# Fitting an antibody to a helix and strand of a Xanthomonas protein

The surface covered by this antibody Fv centred on a helix and a neighbouring strand of a DUF4288 domain-containing protein from an unclassified Xanthomonas. The helix offered alanines, a leucine and a tryptophan, followed by a charged stretch.

Target sequence: MPAYLYTVWFRDNAVDQCEQDHEWPACIEIVAPHAELAAAWGTALASDYARRHVGLTRLGQSIEALAAGPSGKLPLVQYGAPATDAEIGW

Starting Fv: VH: EVQLVESGGGVVQPGGSLRLSCAVSGFEFDFDEEHWVRQAPGKGLDWVSLIGPLGSGTYYADSVKGRFTISRDSSKNSLYLQMNSLRTEDTALYYCAKDEVQLVGSSFFDFKIWGQGTMVTVSS VL: DIQMTQSPSSLSASVGDRVTITCRASQSSTSDLNWYQQKPGKAPKLLIYVSDNLYSGVPSRFSGSGSGTDFTLTISSLQPEDFATYYCQQDDSSSTTFGPGTKVDIK

Folding the sequences together gives this model.
């Protein structure tokens, strides 16, 4: 089953706009049958994370196929499977 | 193309209850946030509630807290709104609404896809 | 919850007019203000997202601007199909708020 790199940019409204941690990318690898499902699952994880972490706003996202498979350097999740903050690593 | 179809509206007396349903179709999986939005006749849009992906969080407008409960049955691809202790000011056309999944994008909280609505009338 | 106001609540205009609608939020959120158009008997449809981004298929006569608490929707040359009600909308972490709407009618 293919793997995808999901990236979402967050803005942390509690951090001063001049500081580096004001806006930052969150990354996770997702195993899914195709890019649309990987993006749908990434969106679900990011939405849930933002609702539980007061002051976060999602700015944008992207999905990228991992032609060589999972990197081994980022957390890897299966589409449709619930994941904790420790498992997603954000 | 994702489609949303609301049902379950009707006429009810104050203090009564109704359960609204929203059938979601046109995709393999839908993990997005789902919302209820209402519109009283001749009035503006009034956000009611949302449920997060996997049912992990529910949020309500202050005007409905404690009276309305949003829920989802993922096996049926259906969203529900249980409305209790209804008041005349709850009279409205009730829409379900959601965003559309983006491969690349920045519109995560937009009400892009809407149903046609189901009418709830609360009158004595 | 964010409180939203819109000005004017209604206006009358002629085809070809420049129309400006304003939206004010009670507190600064982080610029995720959207604009929707609604015609009678129809569900709303998205026009502008994130303050100034034109949604796909929306005519270029629509534009958005603003930041912080004050935002503007402009129609540069009003067309017959633009007679509708316009809503701003903003999100925060636990809720969403729509403005009360601005009705644009034929003069």
């Amino acid at each position: 089953m293919p793997a995808y790199l999901y990236t979402v940019w967050f803005r942390d409204n509690a951090v001063d706009q001049c500081e580096q941690d004001h806006e930052w990318p969150a990354c996770i690898e997702i195993v899914a049958p195709h890019a649309e499902l990987a993006a749908a699952w990434g969106t679900a994880l990011a939405s849930d994370y933002a609702r539980r972490h007061v002051g976060l706003t999602r700015l944008g996202q992207s999905i990228e196929a991992l032609a060589a498979g999972p990197s081994g350097k980022l957390p890897l999740v299966q589409y449709g499977a619930p994941a904790t903050d420790a498992e997603i690593g954000w | 193309e994702v489609q949303l179809v609301e049902s379950g509206g009707g006429v009810v007396q104050p203090g009564g209850s109704l359960r609204l349903s929203c059938a979601v179709s046109g995709f393999e999986f839908d993990f997005d946030e789902e919302h209820w939005v209402r519109q009283a006749p001749g009035k503006g849009l009034d956000w009611v509630s949302l449920i997060g992906p996997l049912g992990s969080g529910t949020y309500y407008a202050d005007s409905v807290k404690g009276r309305f409960t949003i829920s989802r049955d993922s096996s049926k691809n259906s969203l529900y709104l249980q409305m209790n202790s209804l008041r005349t000011e709850d009279t409205a056309l009730y829409y379900c609404a959601k965003d559309e999944v983006q491969l690349v994008g920045s519109s995560f909280f937009d009400f892009k896809i809407w149903g046609q609505g189901t009418m709830v009338t609360v009158s004595s | 919850d964010i409180q939203m106001t819109q000005s004017p609540s209604s206006l009358s205009a002629s085809v070809g007019d420049r129309v400006t609608i304003t939206c004010r939020a009670s507190q600064s959120s982080t610029s995720d203000l959207n604009w929707y158009q609604q015609k009678p008997g129809k569900a709303p449809k998205l026009l502008i997202y994130v303050s100034d981004n034109l949604y796909s298929g929306v005519p270029s006569r629509f534009s958005g601007s603003g930041s912080g608490t004050d935002f503007t929707l402009t129609i540069s040359s009003l067309q017959p199909e633009d007679f509708a009600t316009y809503y701003c909308q903003q999100d925060d972490s636990s809720s969403t708020t729509f403005g009360p709407g601005t009705k644009v009618d034929i003069k």

Every structure and binding effect here came from a prediction model, with nothing measured. Binder residues carry VH or VL, target residues have no prefix, and numbering runs sequentially along each chain. Each candidate was compared with the parent sequence, the best design up to that point.

## VH S106T

VH S106, in CDR-H3, only grazed L59 and G60. With threonine there, predicted binding was unchanged. The new residue made no lasting contact, so its extra methyl apparently added little.

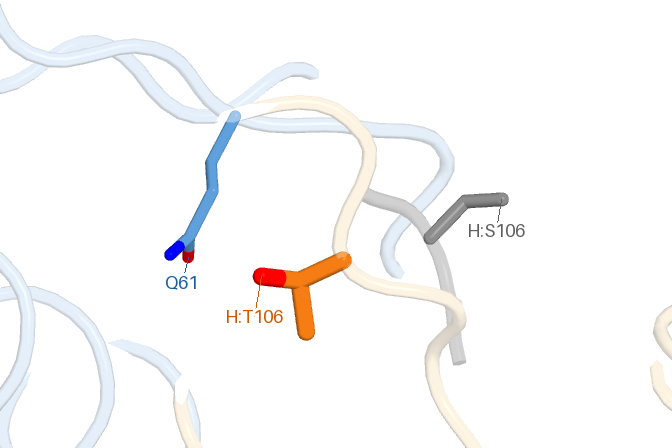
VH S106T near Q61, with the old side chain gray, the new one orange and target residues blue. In every panel, a dashed line is a polar contact in that particular model; some don't hold up in repeat predictions, and the text doesn't count them.

## VL T30S and VL S93E

VL T30 hydrogen-bonded to N13 and, through a backbone bond, to R11, while VL S93 made a backbone hydrogen bond with R51. Predicted affinity fell. The Fv shifted, those bonds disappeared, and the salt bridge from VL D91 to R51 broke. Adding a negative charge near an arginine did not guarantee a pairing, though either mutation could have caused the decline.

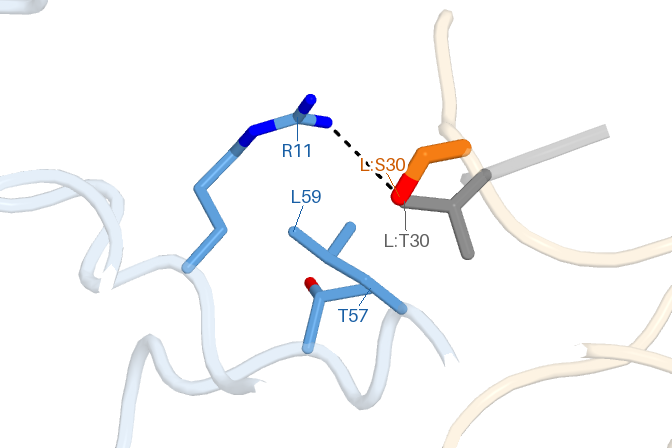
VL T30S with R11, T57 and L59.

## VH F29L and VH L103N

VH F29 rested against L37, and VH L103 against A35 and E36. This candidate was expected to be a weaker binder. Neither replacement kept those contacts, the pose moved, and CDR-H3 lost its backbone bonds to Q61. Less nonpolar bulk at the start of the helix may have loosened the fit.

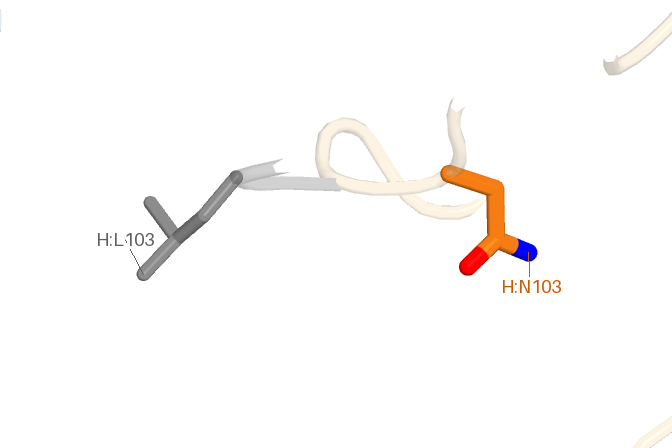
VH L103N, with no target residue close enough to draw.

## VH L54N

VH L54 lay against W41. Asparagine was predicted to be harmless, though it offered no reason to replace the parent sequence. It still touched the tryptophan, suggesting that a similarly sized polar side chain could fill this spot.

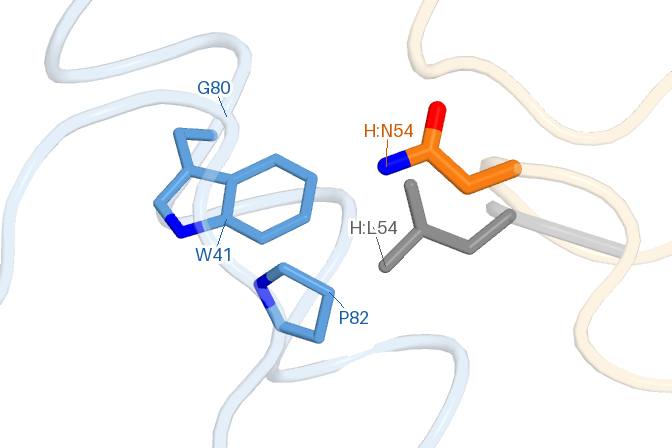
VH L54N with W41, G80 and P82.

## VH F31P and VH L103I

The ring of VH F31 covered A40, W41, A44 and G80, while VH L103 met A35 and E36. Predicted binding was reduced. Proline merely brushed the two alanines, and isoleucine just reached Q61. Losing the broad aromatic surface was a plausible cause, but the mutations were not separated.

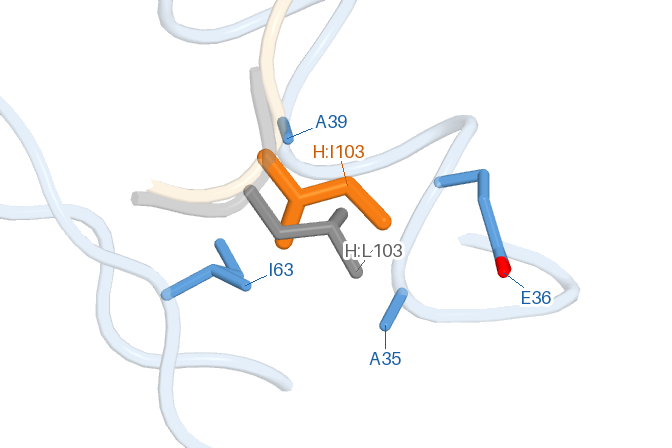
VH L103I with A35, E36, A39 and I63.

## VH F31Y and VH V101A

VH F31 and VH V101 both touched A40, with the phenylalanine also reaching W41, A44 and G80. The pair was predicted to be harmful. In a shifted pose, tyrosine met L37 and A40, alanine hardly reached T43, and VH G105 lost its bond to Q61. The added hydroxyl, the smaller side chain or both may have disturbed the nonpolar fit.

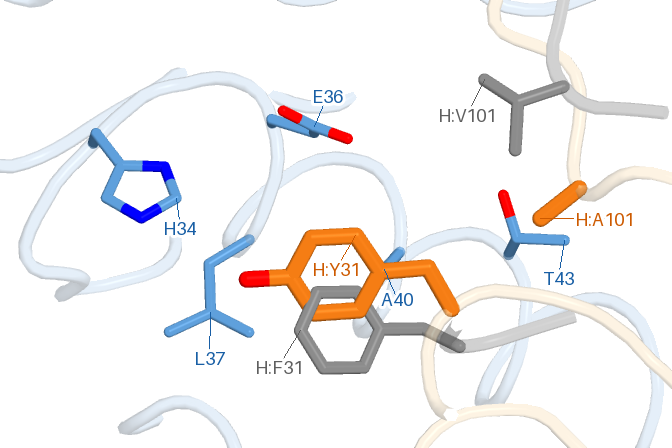
VH F31Y and VH V101A with H34, E36, L37, A40 and T43.

## VH L54Q and VH G105H

VH L54 contacted W41, and VH G105 shared a backbone-to-backbone hydrogen bond with Q61. Predicted affinity fell sharply, and the complex could not be modelled reliably. Since VH position 54 had tolerated an amide, the loss of glycine was the likelier suspect: histidine needs more room and permits fewer backbone shapes. That inference went untested.

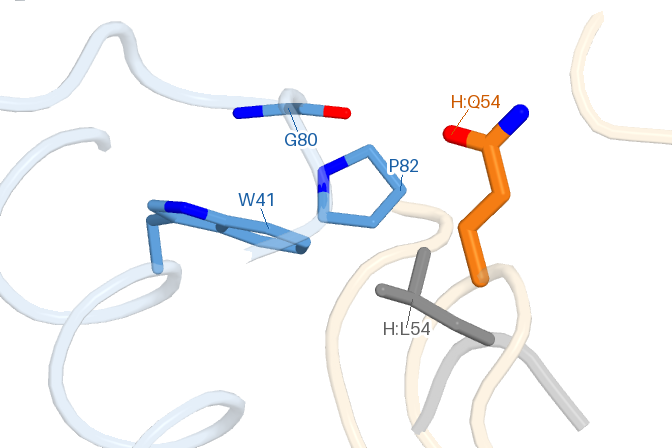
VH L54Q with W41, G80 and P82.

## VH L50V

VH L50 sat at the edge of contact with R51. Shortening it to valine reduced predicted binding. Its own contact remained marginal, but VH F29 lost L37, VH F31 lost W41, and VL D91 lost its salt bridge. The leucine may have supported the surrounding loops, as its direct contact did not explain the result.

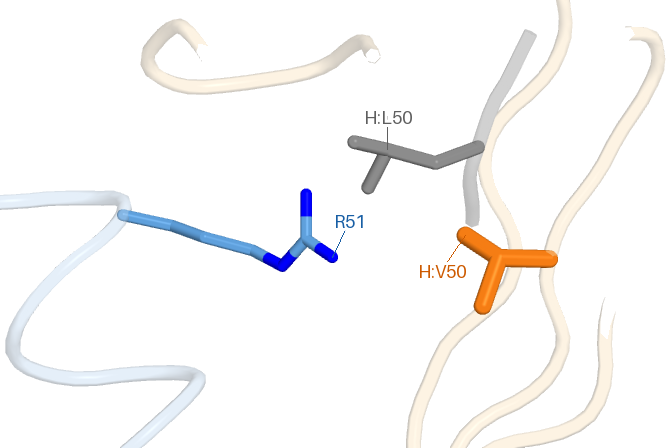
VH L50V with R51.

## VH G57T

VH G57, in CDR-H2, had no consistent contact with the target. With threonine, predicted affinity rose. The new residue hydrogen-bonded to D48, while VH L50 settled against R51 and VH V101 reached T43. A small hydroxyl-bearing side chain probably suited this charged end of the helix. The candidate became the parent sequence.

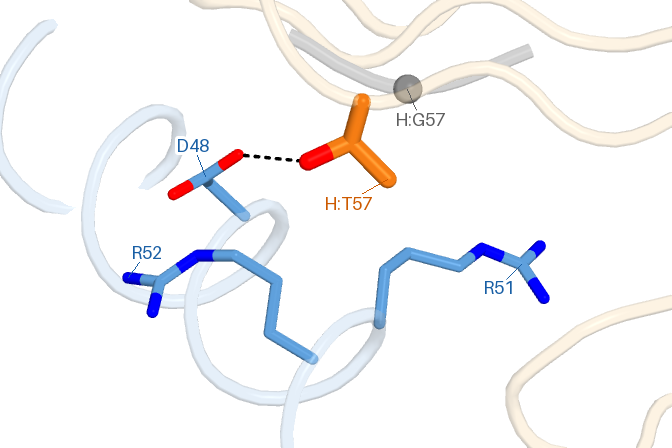
VH G57T with D48, R51 and R52.

## VH P53A and VH F108I

VH P53 touched A44, S47 and D48, and VH F108 lay across T43, R58, G60 and Q61. Predicted binding was improved, and both mutations were carried forward.

Alanine kept only A44. Isoleucine nestled among Y6, A39, Q61, S62 and I63 and formed a backbone-to-backbone hydrogen bond with Q61, while VH F29 gained W41 and Y79. A branched side chain may have fitted between helix and strand better than a flat ring, although removing the proline could also have contributed.

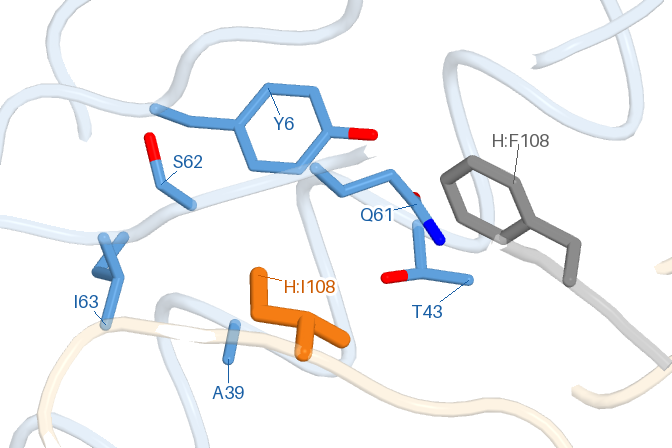
VH F108I with Y6, A39, T43, Q61, S62 and I63.

## VH F29Y

By now VH F29 contacted L37, A40, W41, A44 and Y79. Tyrosine was expected to make a weaker binder. It retained only A40, and CDR-H3 lost contacts with Y6, A39 and I63. The largely nonpolar patch probably accommodated the added hydroxyl poorly.

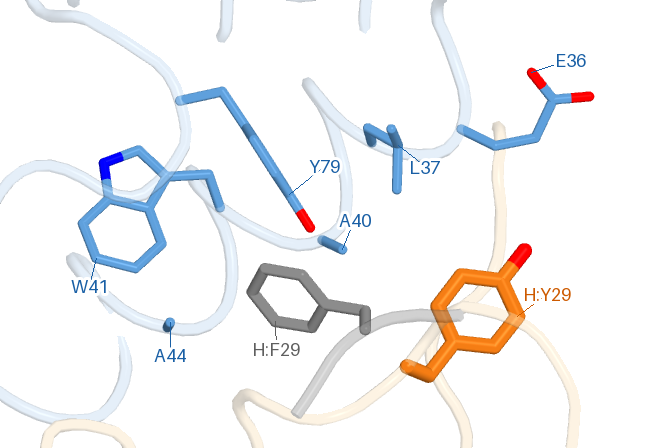
VH F29Y with E36, L37, A40, W41, A44 and Y79.

## VH D32L and VH L103I

VH D32 had no steady partner on the target, and VH L103 touched A35, E36 and I63. Together the mutations were predicted to be helpful, giving a new parent sequence.

Leucine covered T43 and A44, and isoleucine added A39 to the existing contacts. VH F31 gained A40, A44 and Y79 as VH F29 gave up W41 and Y79. Trading a charge for hydrocarbon plausibly suited the helix face, though neither mutation could be credited alone. VH L103I had also appeared in a candidate predicted to be weaker, with a different partner and parent.

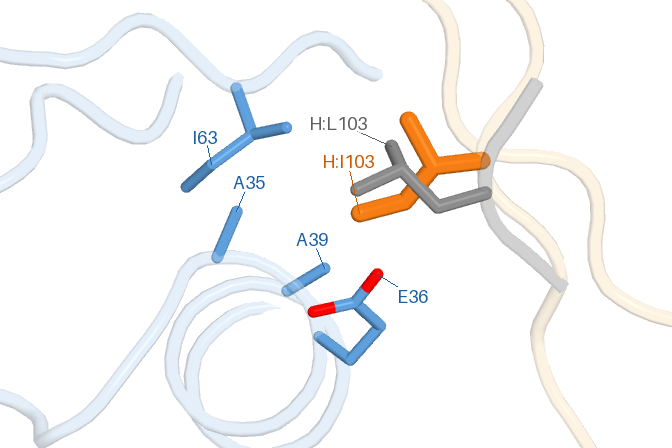
VH L103I with A35, E36, A39 and I63.

## VL S31N

VL S31 made only glancing contact with N13. Asparagine left predicted affinity about level and was not kept. It found no stable partner, consistent with a position on the rim of the interface.

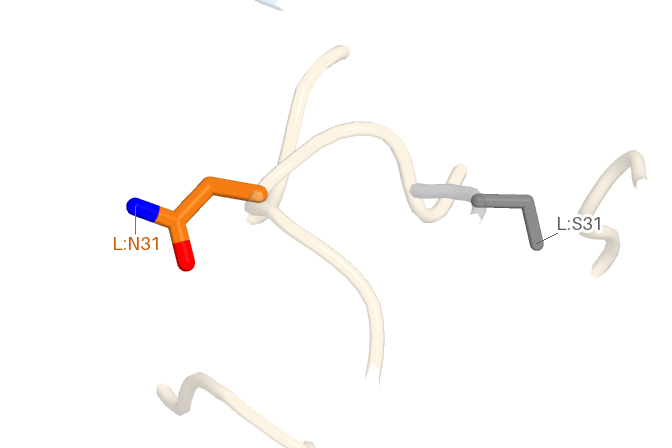
VL S31N, with no target residue near enough to show.

## VH S56P and VL D32E

VH S56 hydrogen-bonded to D48, and VL D32 leaned against T57. Predicted binding was essentially unchanged, so the parent sequence stayed. Proline lost the hydrogen bond, and the longer glutamate touched R58 instead of T57. Either the old contacts mattered little or the changes offset each other.

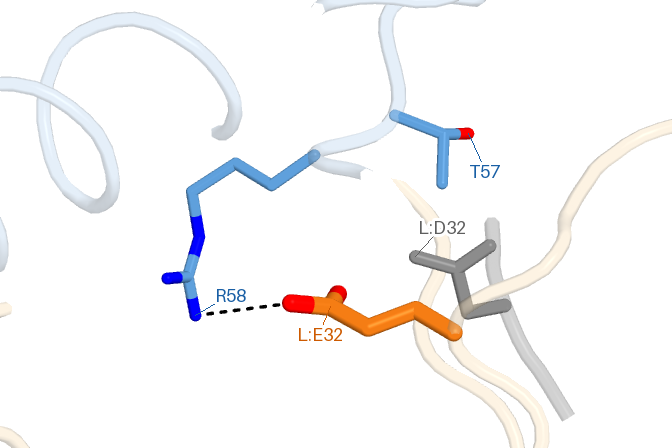
VL D32E with T57 and R58.

## VH S106M and VL S93D

Both serines made backbone hydrogen bonds, VH S106 with I63 and VL S93 with R51. The pair was predicted to be harmless but brought no gain. Both bonds survived, and aspartate touched V54. Bonds made by the main chain could presumably tolerate these side-chain swaps.

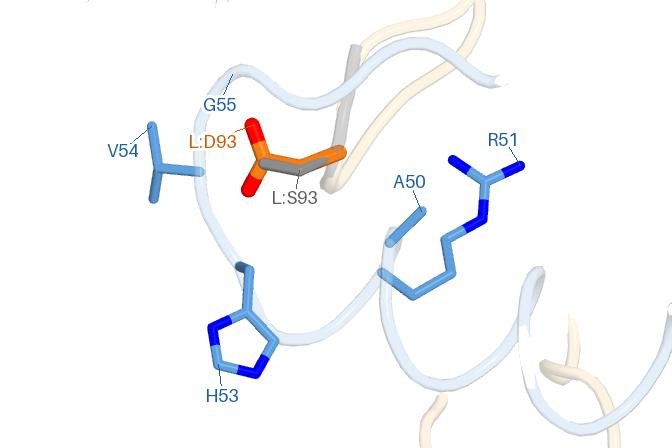
VL S93D with A50, R51, H53, V54 and G55.

## VH A53S and VL D32V

VH A53 rested on A44, and VL D32 on the target's T57. Predicted affinity held steady, and neither mutation was adopted. Serine kept A44 and added a hydrogen bond to S47, while valine scarcely reached T57. The extra bond may have done little more than replace one with water.

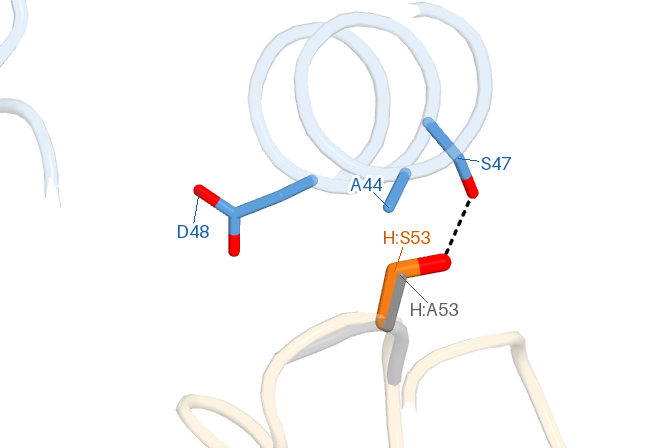
VH A53S with A44, S47 and D48.

## VH S56D

The mutation replaced VH S56, a hydrogen-bond partner of D48. This candidate was expected to bind about as well as its parent. Aspartate made no lasting contact, and VH T57 lost touch with R52. As with proline, the serine's bond appeared dispensable.

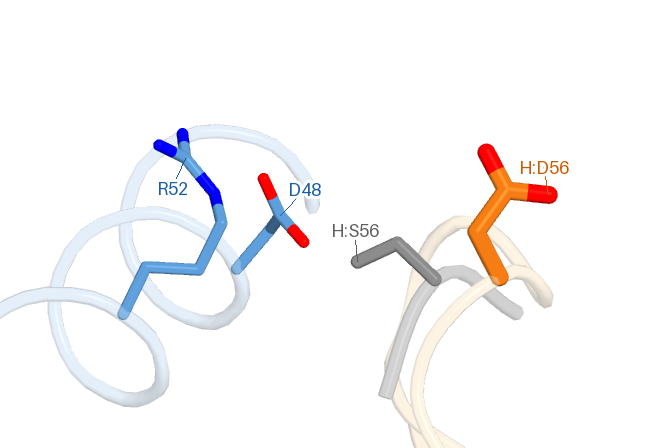
VH S56D with D48 and R52.

## The best design

The best design carried VH D32L, P53A, G57T, L103I and F108I, with VL unchanged. Its interface was modelled with confidence, and its predicted binding was far better than that of the starting Fv.

Final Fv: VH: EVQLVESGGGVVQPGGSLRLSCAVSGFEFDFLEEHWVRQAPGKGLDWVSLIGALGSTTYYADSVKGRFTISRDSSKNSLYLQMNSLRTEDTALYYCAKDEVQIVGSSIFDFKIWGQGTMVTVSS VL: DIQMTQSPSSLSASVGDRVTITCRASQSSTSDLNWYQQKPGKAPKLLIYVSDNLYSGVPSRFSGSGSGTDFTLTISSLQPEDFATYYCQQDDSSSTTFGPGTKVDIK

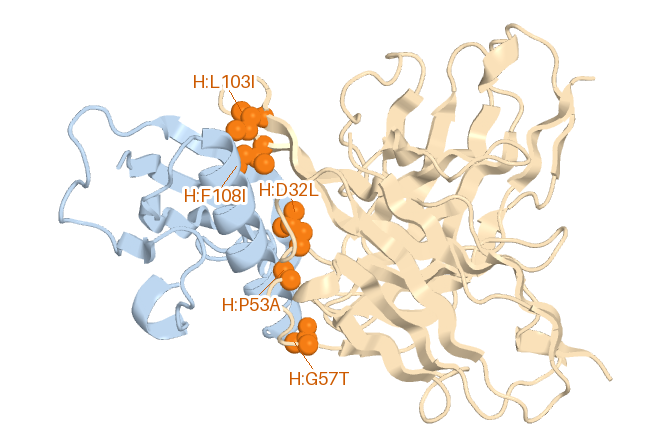
The final complex, with the target pale blue, the binder pale orange and mutated side chains as orange spheres.

## What this target wants

The predictions favored nonpolar cover along the helix from L37 to A44: phenylalanines at VH 29 and 31, leucine at VH 32 and valine at VH 101. Between helix and strand, they favored isoleucines at VH 103 and 108, with the CDR-H3 backbone bonding to Q61 and I63. Several of these preferences rested on paired mutations.

The charged end suited polar partners. In the final model, VH E33 and VL D91 formed salt bridges with R51, and VH D110 with R58. Threonine was favored over glycine at VH 57, beside D48 and R52. A small residue sufficed at VH 53, while VH 56, VH 106 and VL 31 tolerated the substitutions tried.

The predictions argued against tyrosine at VH 29 and against shortening VH L50. Less directly, they discouraged replacing VH F31, making VH 103 polar, putting bulk at VH G105, or disturbing the VL contacts around R11 and R51.